# Mutating a minibinder against archaeal Spt4

The surface covered by this binder centred on a hydrophobic strand of the target, flanked by a helix bearing leucine, isoleucine and arginine and by an acidic loop containing a tryptophan. The target was transcription elongation factor Spt4 from a Thermoprotei archaeon, and the starting design was a 72-residue minibinder.

Target sequence: MPRREPLSSFLACRRCKALFSVPQKSEEPIRCPYCGSTDVSDDWEGLVIIADVNSLIAQRLNIKRPGYYAIKVR

Starting binder: MKVIIIVIYNNMSEEELREFGRYIGRTFLEEGLAKSASFDFYDDGWLEVTLIDAKTGSEVIFMPRDKDKLLN

Modelled complex:
């Protein structure tokens, strides 16, 4: 059963660090679904999970949407 | 405004993971952003740092290992 649980297949945005999967339905350019950047990478390391963007920690990290974020993106 | 610098390495040793956990926990607790920090070591030798946000009580989770370790 394919799922999005395997994080090794996710891409990371170099601009906002968001981790996301790419749907295979379209041949459109890959874009970060959060900030719109095309500067994405499969070479990322570390994970931060943000559930509540009203939290002080999310605000300090400048994270504006709930989600999974990479600590380091190359 | 203070700068929080988060640095991770590929294949961090257990000692480096412990130092990362102490740094993240101390940093967010001392800044008043977290009200608690807890650490879980896994059998694969990686670290999960869980912070409880001081305002909302929500969890923020840091996992410093590379993506291959996070899935196994």
């Amino acid at each position: 059963m394919p799922r999005r649980e395997p994080l090794s297949s996710f891409l990371a945005c170099r601009r906002c660090k968001a981790l996301f999967s790419v749907p295979q339905k379209s041949e459109e350019p890959i874009r970060c679904p959060y900030c719109g950047s095309t500067d994405v990478s499969d070479d990322w390391e570390g994970l931060v999970i943000i559930a509540d963007v009203n939290s002080l920690i999310a605000q300090r990290l400048n994270i504006k949407r709930p989600g999974y974020y990479a600590i380091k993106v190359r | 405004m203070k700068v929080i610098i988060i640095v991770i390495y590929n294949n961090m040793s257990e000692e480096e993971l412990r130092e990362f956990g102490r740094y993240i926990g101390r940093t967010f607790l001392e800044e008043g952003l977290a009200k608690s920090a807890s650490f879980d070591f896994y059998d694969d030798g990686w670290l999960e740092v869980t912070l409880i946000d001081a305002k909302t009580g929500s969890e923020v989770i840091f996992m410093p290992r590379d993506k291959d370790k996070l899935l196994n």

All structures and binding effects here were computed, not measured, so they may be mistaken. Each mutant was made from the current lead, initially the starting design. Mutations always refer to the binder, and target residues are labelled as such.

## Ile4Glu/Glu31Ile/Asp53Glu

Binder Ile4 lay against target Arg60, which Glu31 only grazed. Asp53 sat against target Ser55, Leu56 and Ile57, hydrogen bonding to the backbone of the latter two.

Predicted affinity decreased sharply, and no reliable bound arrangement emerged. Asp53 appeared to cap the start of the target helix, where backbone NH groups need acceptors. Glutamate may have overshot that spot, although the other mutations could also have contributed.

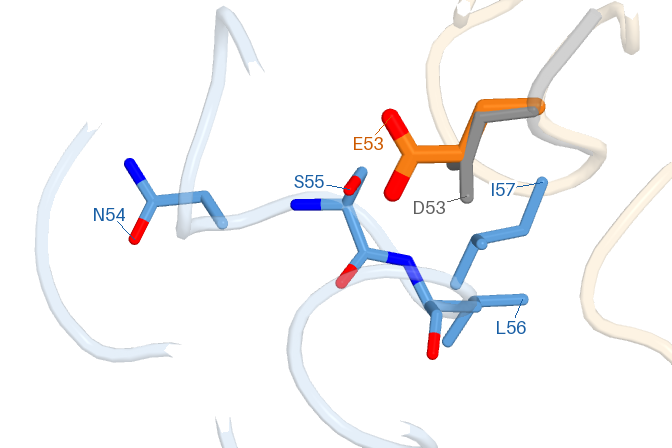
Asp53Glu is overlaid on the earlier pose, with the old side chain gray, the new one orange, and target Asn54, Ser55, Leu56 and Ile57 blue. Here and below, any dashes link polar atoms that lie close in one sampled model; the discussion ignores those that don't recur across predictions.

## Val3Leu/Asn11Ser/Asp53Asn

Val3 brushed target Arg60, Asn11 had no lasting contact, and Asp53 held the backbone of target Leu56 and Ile57.

This mutant was a far poorer predicted binder and could not be placed with confidence. Asparagine keeps aspartate's size but lacks the charge that suits a helix's amino end, a plausible cause that was not tested alone.

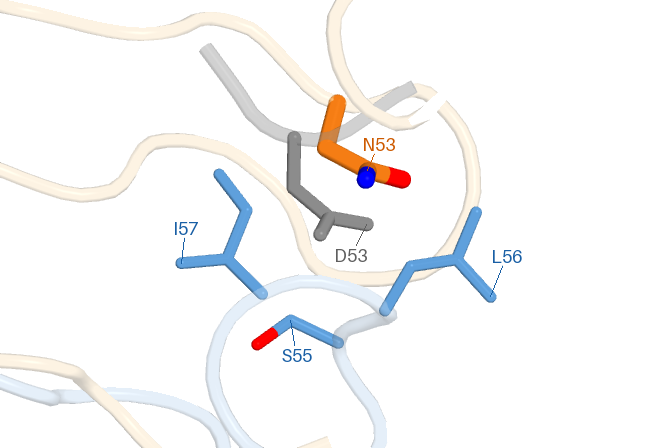
Asp53Asn is superimposed on the earlier pose beside target Ser55, Leu56 and Ile57.

## Lys2Ala/Leu33Ile/Val60Leu

The backbone of Lys2 hydrogen bonded to target Arg60. Leu33 touched target Leu56 and Arg60, while Val60 nestled against target Ile50 and Ile57.

Together, the mutations were predicted to be very harmful, leaving the binding mode uncertain. Both hydrophobic swaps looked conservative, but moving a branch or adding a carbon may have spoiled a close fit around the target helix.

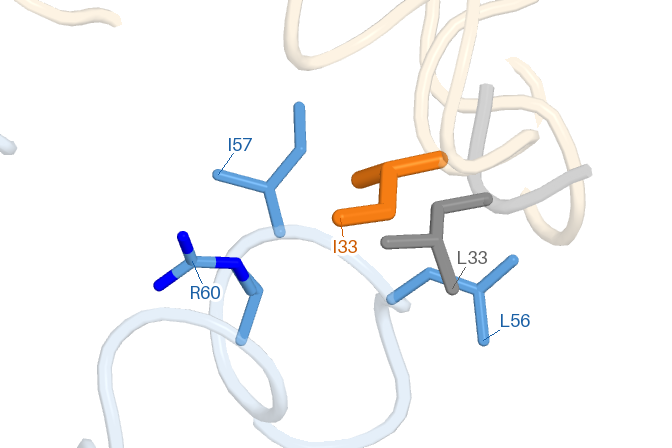
Leu33Ile is shown with target Leu56, Ile57 and Arg60.

## Asn11His/Lys67Tyr/Leu70Val

Asn11 had no steady partner. In the binder's second helix, Lys67 rested on target Ser8 and Trp44 and hydrogen bonded to the backbone of target Asp42, while Leu70 met target Leu47.

A large decrease in predicted affinity followed, with no dependable complex to inspect. Possibly the rigid tyrosine could not reproduce lysine's hydrogen bond, or valine was too short to reach its partner.

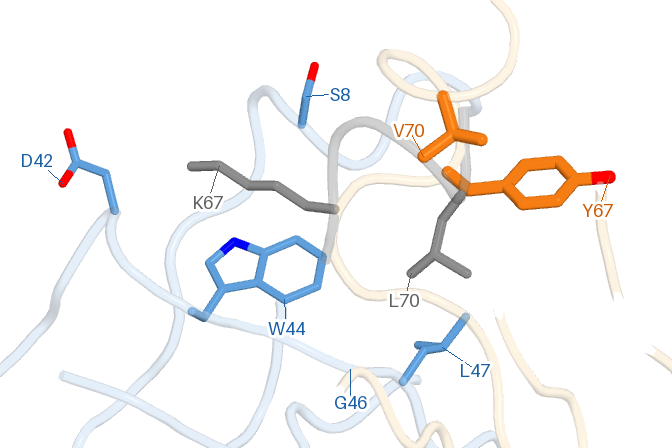
Lys67Tyr and Leu70Val are laid onto the earlier pose near target Ser8, Asp42, Trp44 and Leu47.

## Glu31Met/Arg65Ile

Glu31, in the first helix, only skimmed target Arg60. Arg65, in the loop after the third strand, shared a main-chain hydrogen bond with target Gly46.

The pair was predicted to be helpful, and this mutant became the current lead. Met31 now leaned on target Arg60, and Ile65 kept the backbone bond. Methionine may have suited the hydrocarbon stem of that arginine, while isoleucine may have favored an extended backbone. Their contributions were not separated.

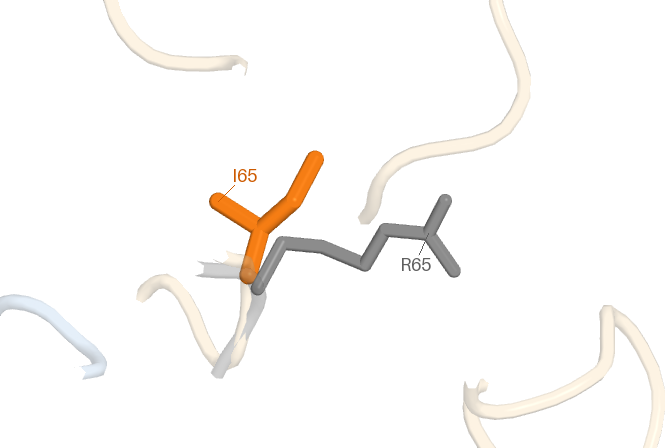
Arg65Ile is shown with no target residue near enough to draw.

## Ile6Gln/Asp66Lys

Both positions lay in loops, Ile6 lightly touching target Ile71 and Asp66 near the like charge of target Glu45.

The result was a much poorer predicted binder. Gln6 grazed target Lys72, and Lys66 found no regular partner. Binder Tyr9 gained contact with target Glu45, but Ile8 lost target Glu45 and Ile71, and Asn10 lost its backbone bond to target Glu45. The polar glutamine may have displaced this stretch, outweighing any relief from charge repulsion.

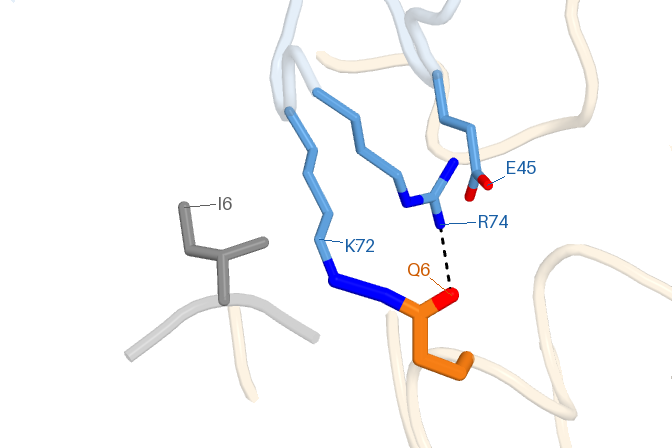
Ile6Gln appears near target Glu45, Lys72 and Arg74, with the old binder laid onto the new pose.

## Val3Pro/Lys67Ser/Asp68Arg

In the current lead, neither Val3 nor Asp68 made a persistent contact. Lys67 still touched target Ser8 and Trp44 and bonded to the backbone of target Asp42.

Predicted affinity increased, and all three mutations were carried forward. Ser67 hydrogen bonded to the backbone of target Asp42 and Trp44, also pairing main chains with the latter. Arg68 formed a salt bridge with target Asp43, despite nearby target Arg74, and Pro3 brushed target Arg60.

Elsewhere, binder Trp46, Ile65 and Leu70 gained contact with target Leu7, Trp44 and Ser8, respectively, while Ile8 and Asn10 lost contacts. A small hydrogen-bonding residue beside a positive one probably fitted the acidic loop more closely.

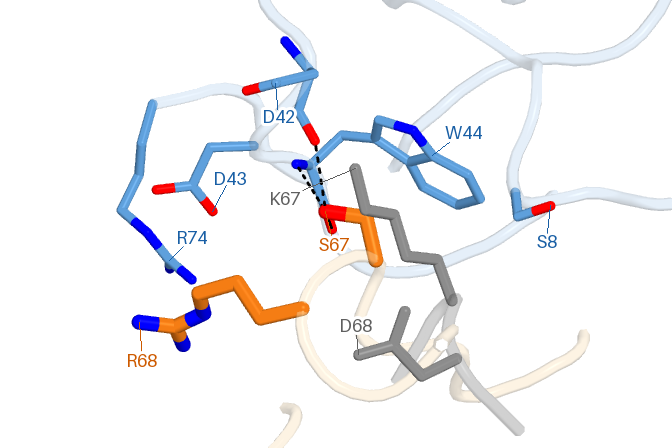
Lys67Ser and Asp68Arg are shown with target Ser8, Asp42, Asp43, Trp44 and Arg74.

## Glu59Tyr/Met63Phe

On the third strand, Glu59 made glancing contact with target Ile49 and Ala51. Met63 lay against target Leu47 and paired with its backbone.

These mutations were predicted to be strongly harmful. Both new residues kept the old contacts, while binder Thr56 lost target Asn54 and binder Asp66 approached the like charge of target Asp43. Those small shifts did not explain so large an effect.

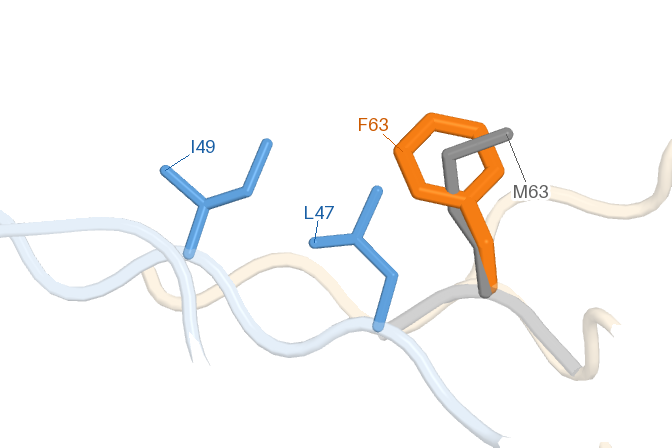
Met63Phe is drawn beside target Leu47 and Ile49.

## Met1Gln/Met63Asp

Met1 rested against target Arg60, and Met63 held target Leu47 through both side chain and backbone.

Predicted affinity decreased steeply, and the mutant had no trustworthy placement. Aspartate was the likelier cause, being a poor strand former that would put charge against a hydrophobic surface.

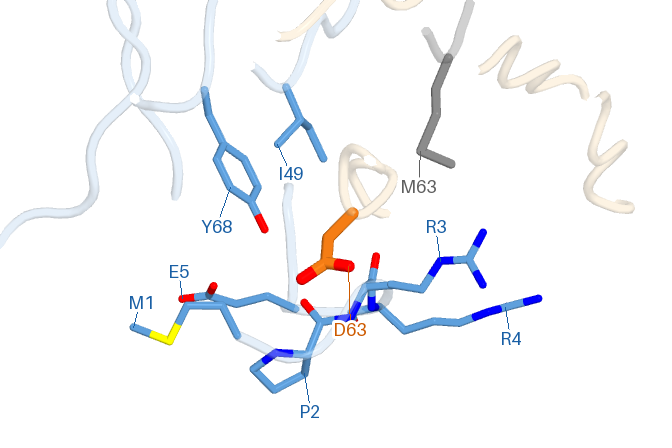
Met63Asp is overlaid on the earlier pose with target Met1 through Glu5, Ile49 and Tyr68.

## Leu51Trp/Ala54Gly/Ser67Glu

Leu51, on the second strand, contacted target Ile57, and Ala54 just reached target Leu56. Ser67 bonded to the backbone of target Asp42 and Trp44.

This combination made a far poorer predicted binder, without a convincing bound structure. Tryptophan could have crowded the target helix, glycine could have loosened the binder's Asp53 loop, and glutamate could have been repelled by the target's acidic loop.

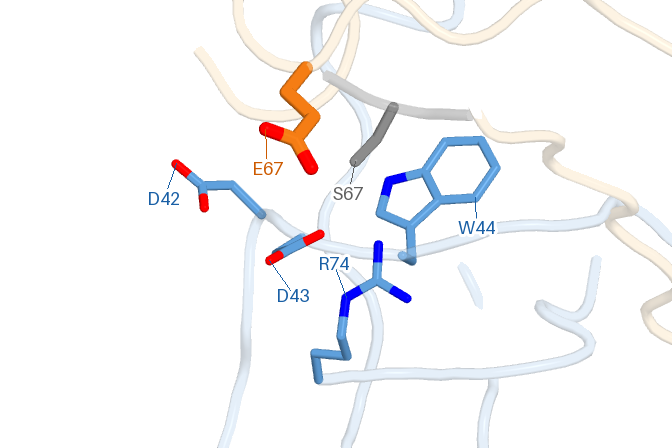
Ser67Glu is placed on the earlier pose among target Asp42, Asp43, Trp44 and Arg74.

## Met1Gln/Ile8Val/Asn10Asp

Near the binder's amino terminus, Met1 touched target Arg60, Ile8 touched target Glu45, and Asn10 no longer had a stable contact.

The set was predicted to be harmless but brought no clear gain, so the current lead stayed. Gln1 kept contact with target Arg60 and added a hydrogen bond, Val8 still reached target Glu45, and Asp10 remained unengaged. These positions seemed tolerant of modest changes.

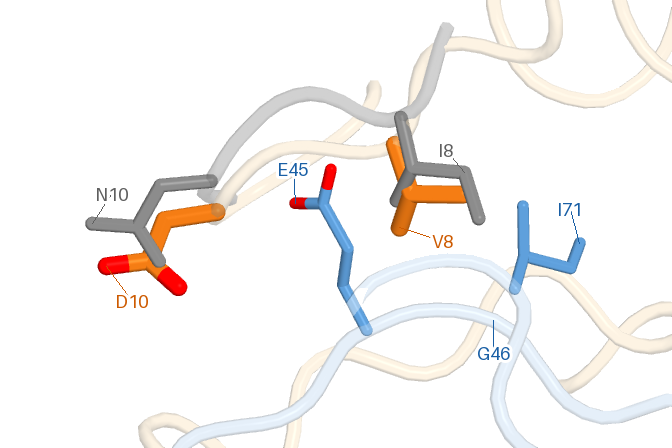
Ile8Val and Asn10Asp are shown with target Glu45, Gly46 and Ile71.

## Ile8Ala/Ala34Gly/Asp53Asn

Ile8 lay on target Glu45, Ala34 grazed target Ile57, and Asp53 bonded to the backbone at the start of the target helix.

There was a large decrease in predicted affinity, and no well-defined complex. Every mutant replacing Asp53 had now fared this way, suggesting that both its length and charge mattered, though other mutations always came along.

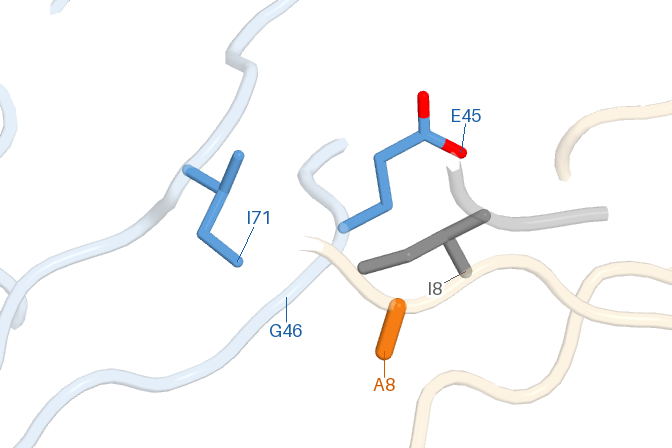
Ile8Ala is superimposed on the earlier pose near target Glu45, Gly46 and Ile71.

## Met1Gln/Asn10Asp/Asp66Ser

Met1 contacted target Arg60, Asn10 lacked a regular partner, and Asp66 sat close to the negative charge of target Glu45.

This mutant was a better predicted binder and became the current lead. Gln1 stayed against target Arg60, Asp10 remained free, and Ser66 lightly touched target Trp44 and Glu45. Binder Arg68 lost its packing against target Asp43 but kept the salt bridge.

Since Met1Gln/Asn10Asp had made little difference alongside Ile8Val, removing repulsion at position 66 was the likeliest explanation. However, Ile8Val could have masked a benefit in that earlier mutant.

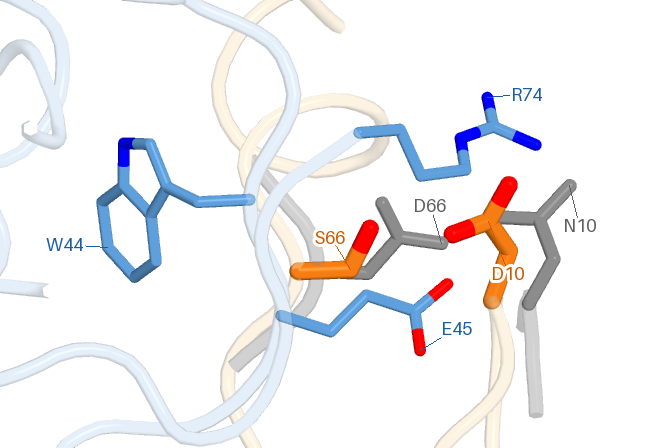
Asp66Ser and Asn10Asp are drawn with target Trp44, Glu45 and Arg74.

## Arg68Trp/Leu70Trp

Arg68 now formed salt bridges with target Asp43 and Glu45, close to target Arg74. Leu70 was tucked against target Leu7, Ser8 and Trp44.

The two tryptophans were predicted to be harmful. Trp68 made no lasting contact, and Trp70 lay against target Arg3 and Arg4 instead. Binder Asp44 lost its salt bridge to target Arg4, and Ile65 lost target Trp44. Extra aromatic surface apparently could not replace the charge pairing and leucine's fit.

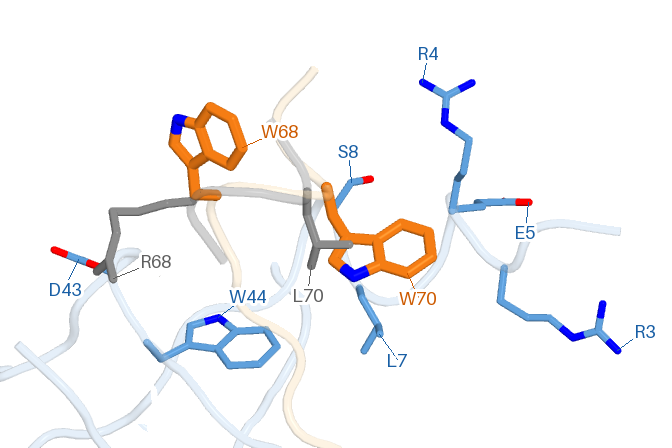
Arg68Trp and Leu70Trp appear with target Arg3, Arg4, Leu7, Ser8, Asp43 and Trp44.

## Ile4Thr/Ile8Val/Ile65Ala

Three loop isoleucines were shortened. Ile4 had touched target Arg60, Ile8 target Glu45, and Ile65 target Trp44 and Leu47, with a backbone bond to target Gly46.

Predicted affinity decreased greatly. Thr4 traded packing for a hydrogen bond to target Arg60, while Val8 and Ala65 kept their partners. Binder Ile6, Asp44 and Leu70 lost their contacts with target Ile71, Arg4 and Leu7, respectively. Because Ile8Val had been tolerated in another combination, reduced hydrophobic bulk at position 4 or 65 probably loosened the interface.

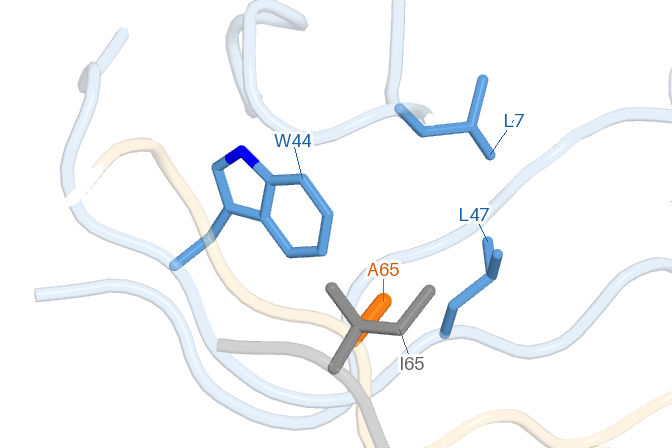
Ile65Ala is shown beside target Leu7, Trp44 and Leu47.

## Glu48Arg/Arg68Lys

Glu48, on the second strand, had no consistent target contact. Arg68 bridged target Asp43 and Glu45 near target Arg74.

Predicted affinity was essentially unchanged, and the current lead was kept. Arg48 found no partner, Lys68 stayed near target Arg74 without the salt bridges, and binder Asp44 lost its bridge to target Arg4. These charge pairs may have contributed little, or the added positive charge may have compensated at longer range.

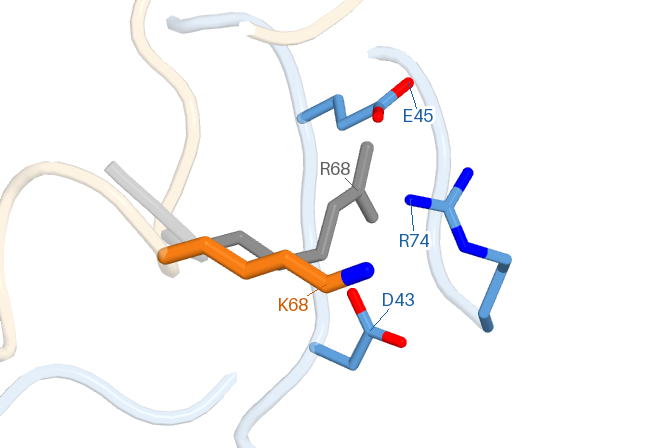
Arg68Lys is drawn with target Asp43, Glu45 and Arg74.

## The final design and what Spt4 wants from a binder

The best design carried Met1Gln/Val3Pro/Asn10Asp/Glu31Met/Arg65Ile/Asp66Ser/Lys67Ser/Asp68Arg. It was a far better predicted binder than the start, with a confidently modelled interface.

Final binder: QKPIIIVIYDNMSEEELREFGRYIGRTFLEMGLAKSASFDFYDDGWLEVTLIDAKTGSEVIFMPISSRKLLN

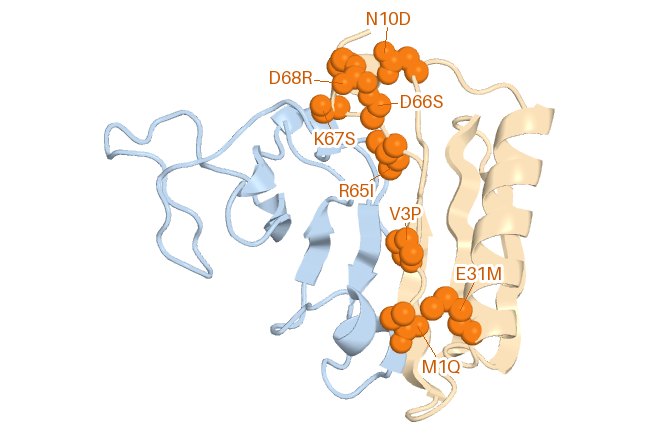
The whole final complex shows the target in pale blue and the binder in pale orange, with side chains that differ from the start as orange spheres.

The predictions favored a hydrophobic stretch, binder Val60 through Met63 plus Ile65, running along the target strand and pairing with the backbone of target Gly46, Leu47 and Ile49. At the target helix, they favored binder Asp53 as a cap, Phe28 and Leu51 against target Ile57, and nonpolar Ile4, Met31 and Leu33 around target Arg60.

At the acidic loop, the preferred binder had small, neutral serines at 66 and 67, the latter bonding to target backbone. It also had a positive residue at 68 and leucine at 70, with Ile6 against nearby target Ile71.

The predictions disfavored mutants that replaced Asp53, put acids at 63 or 67, introduced large aromatics at 51, 63, 67, 68 or 70, or made positions 4 and 6 polar. Because mutations always came in groups, each of these single-position preferences remains an inference.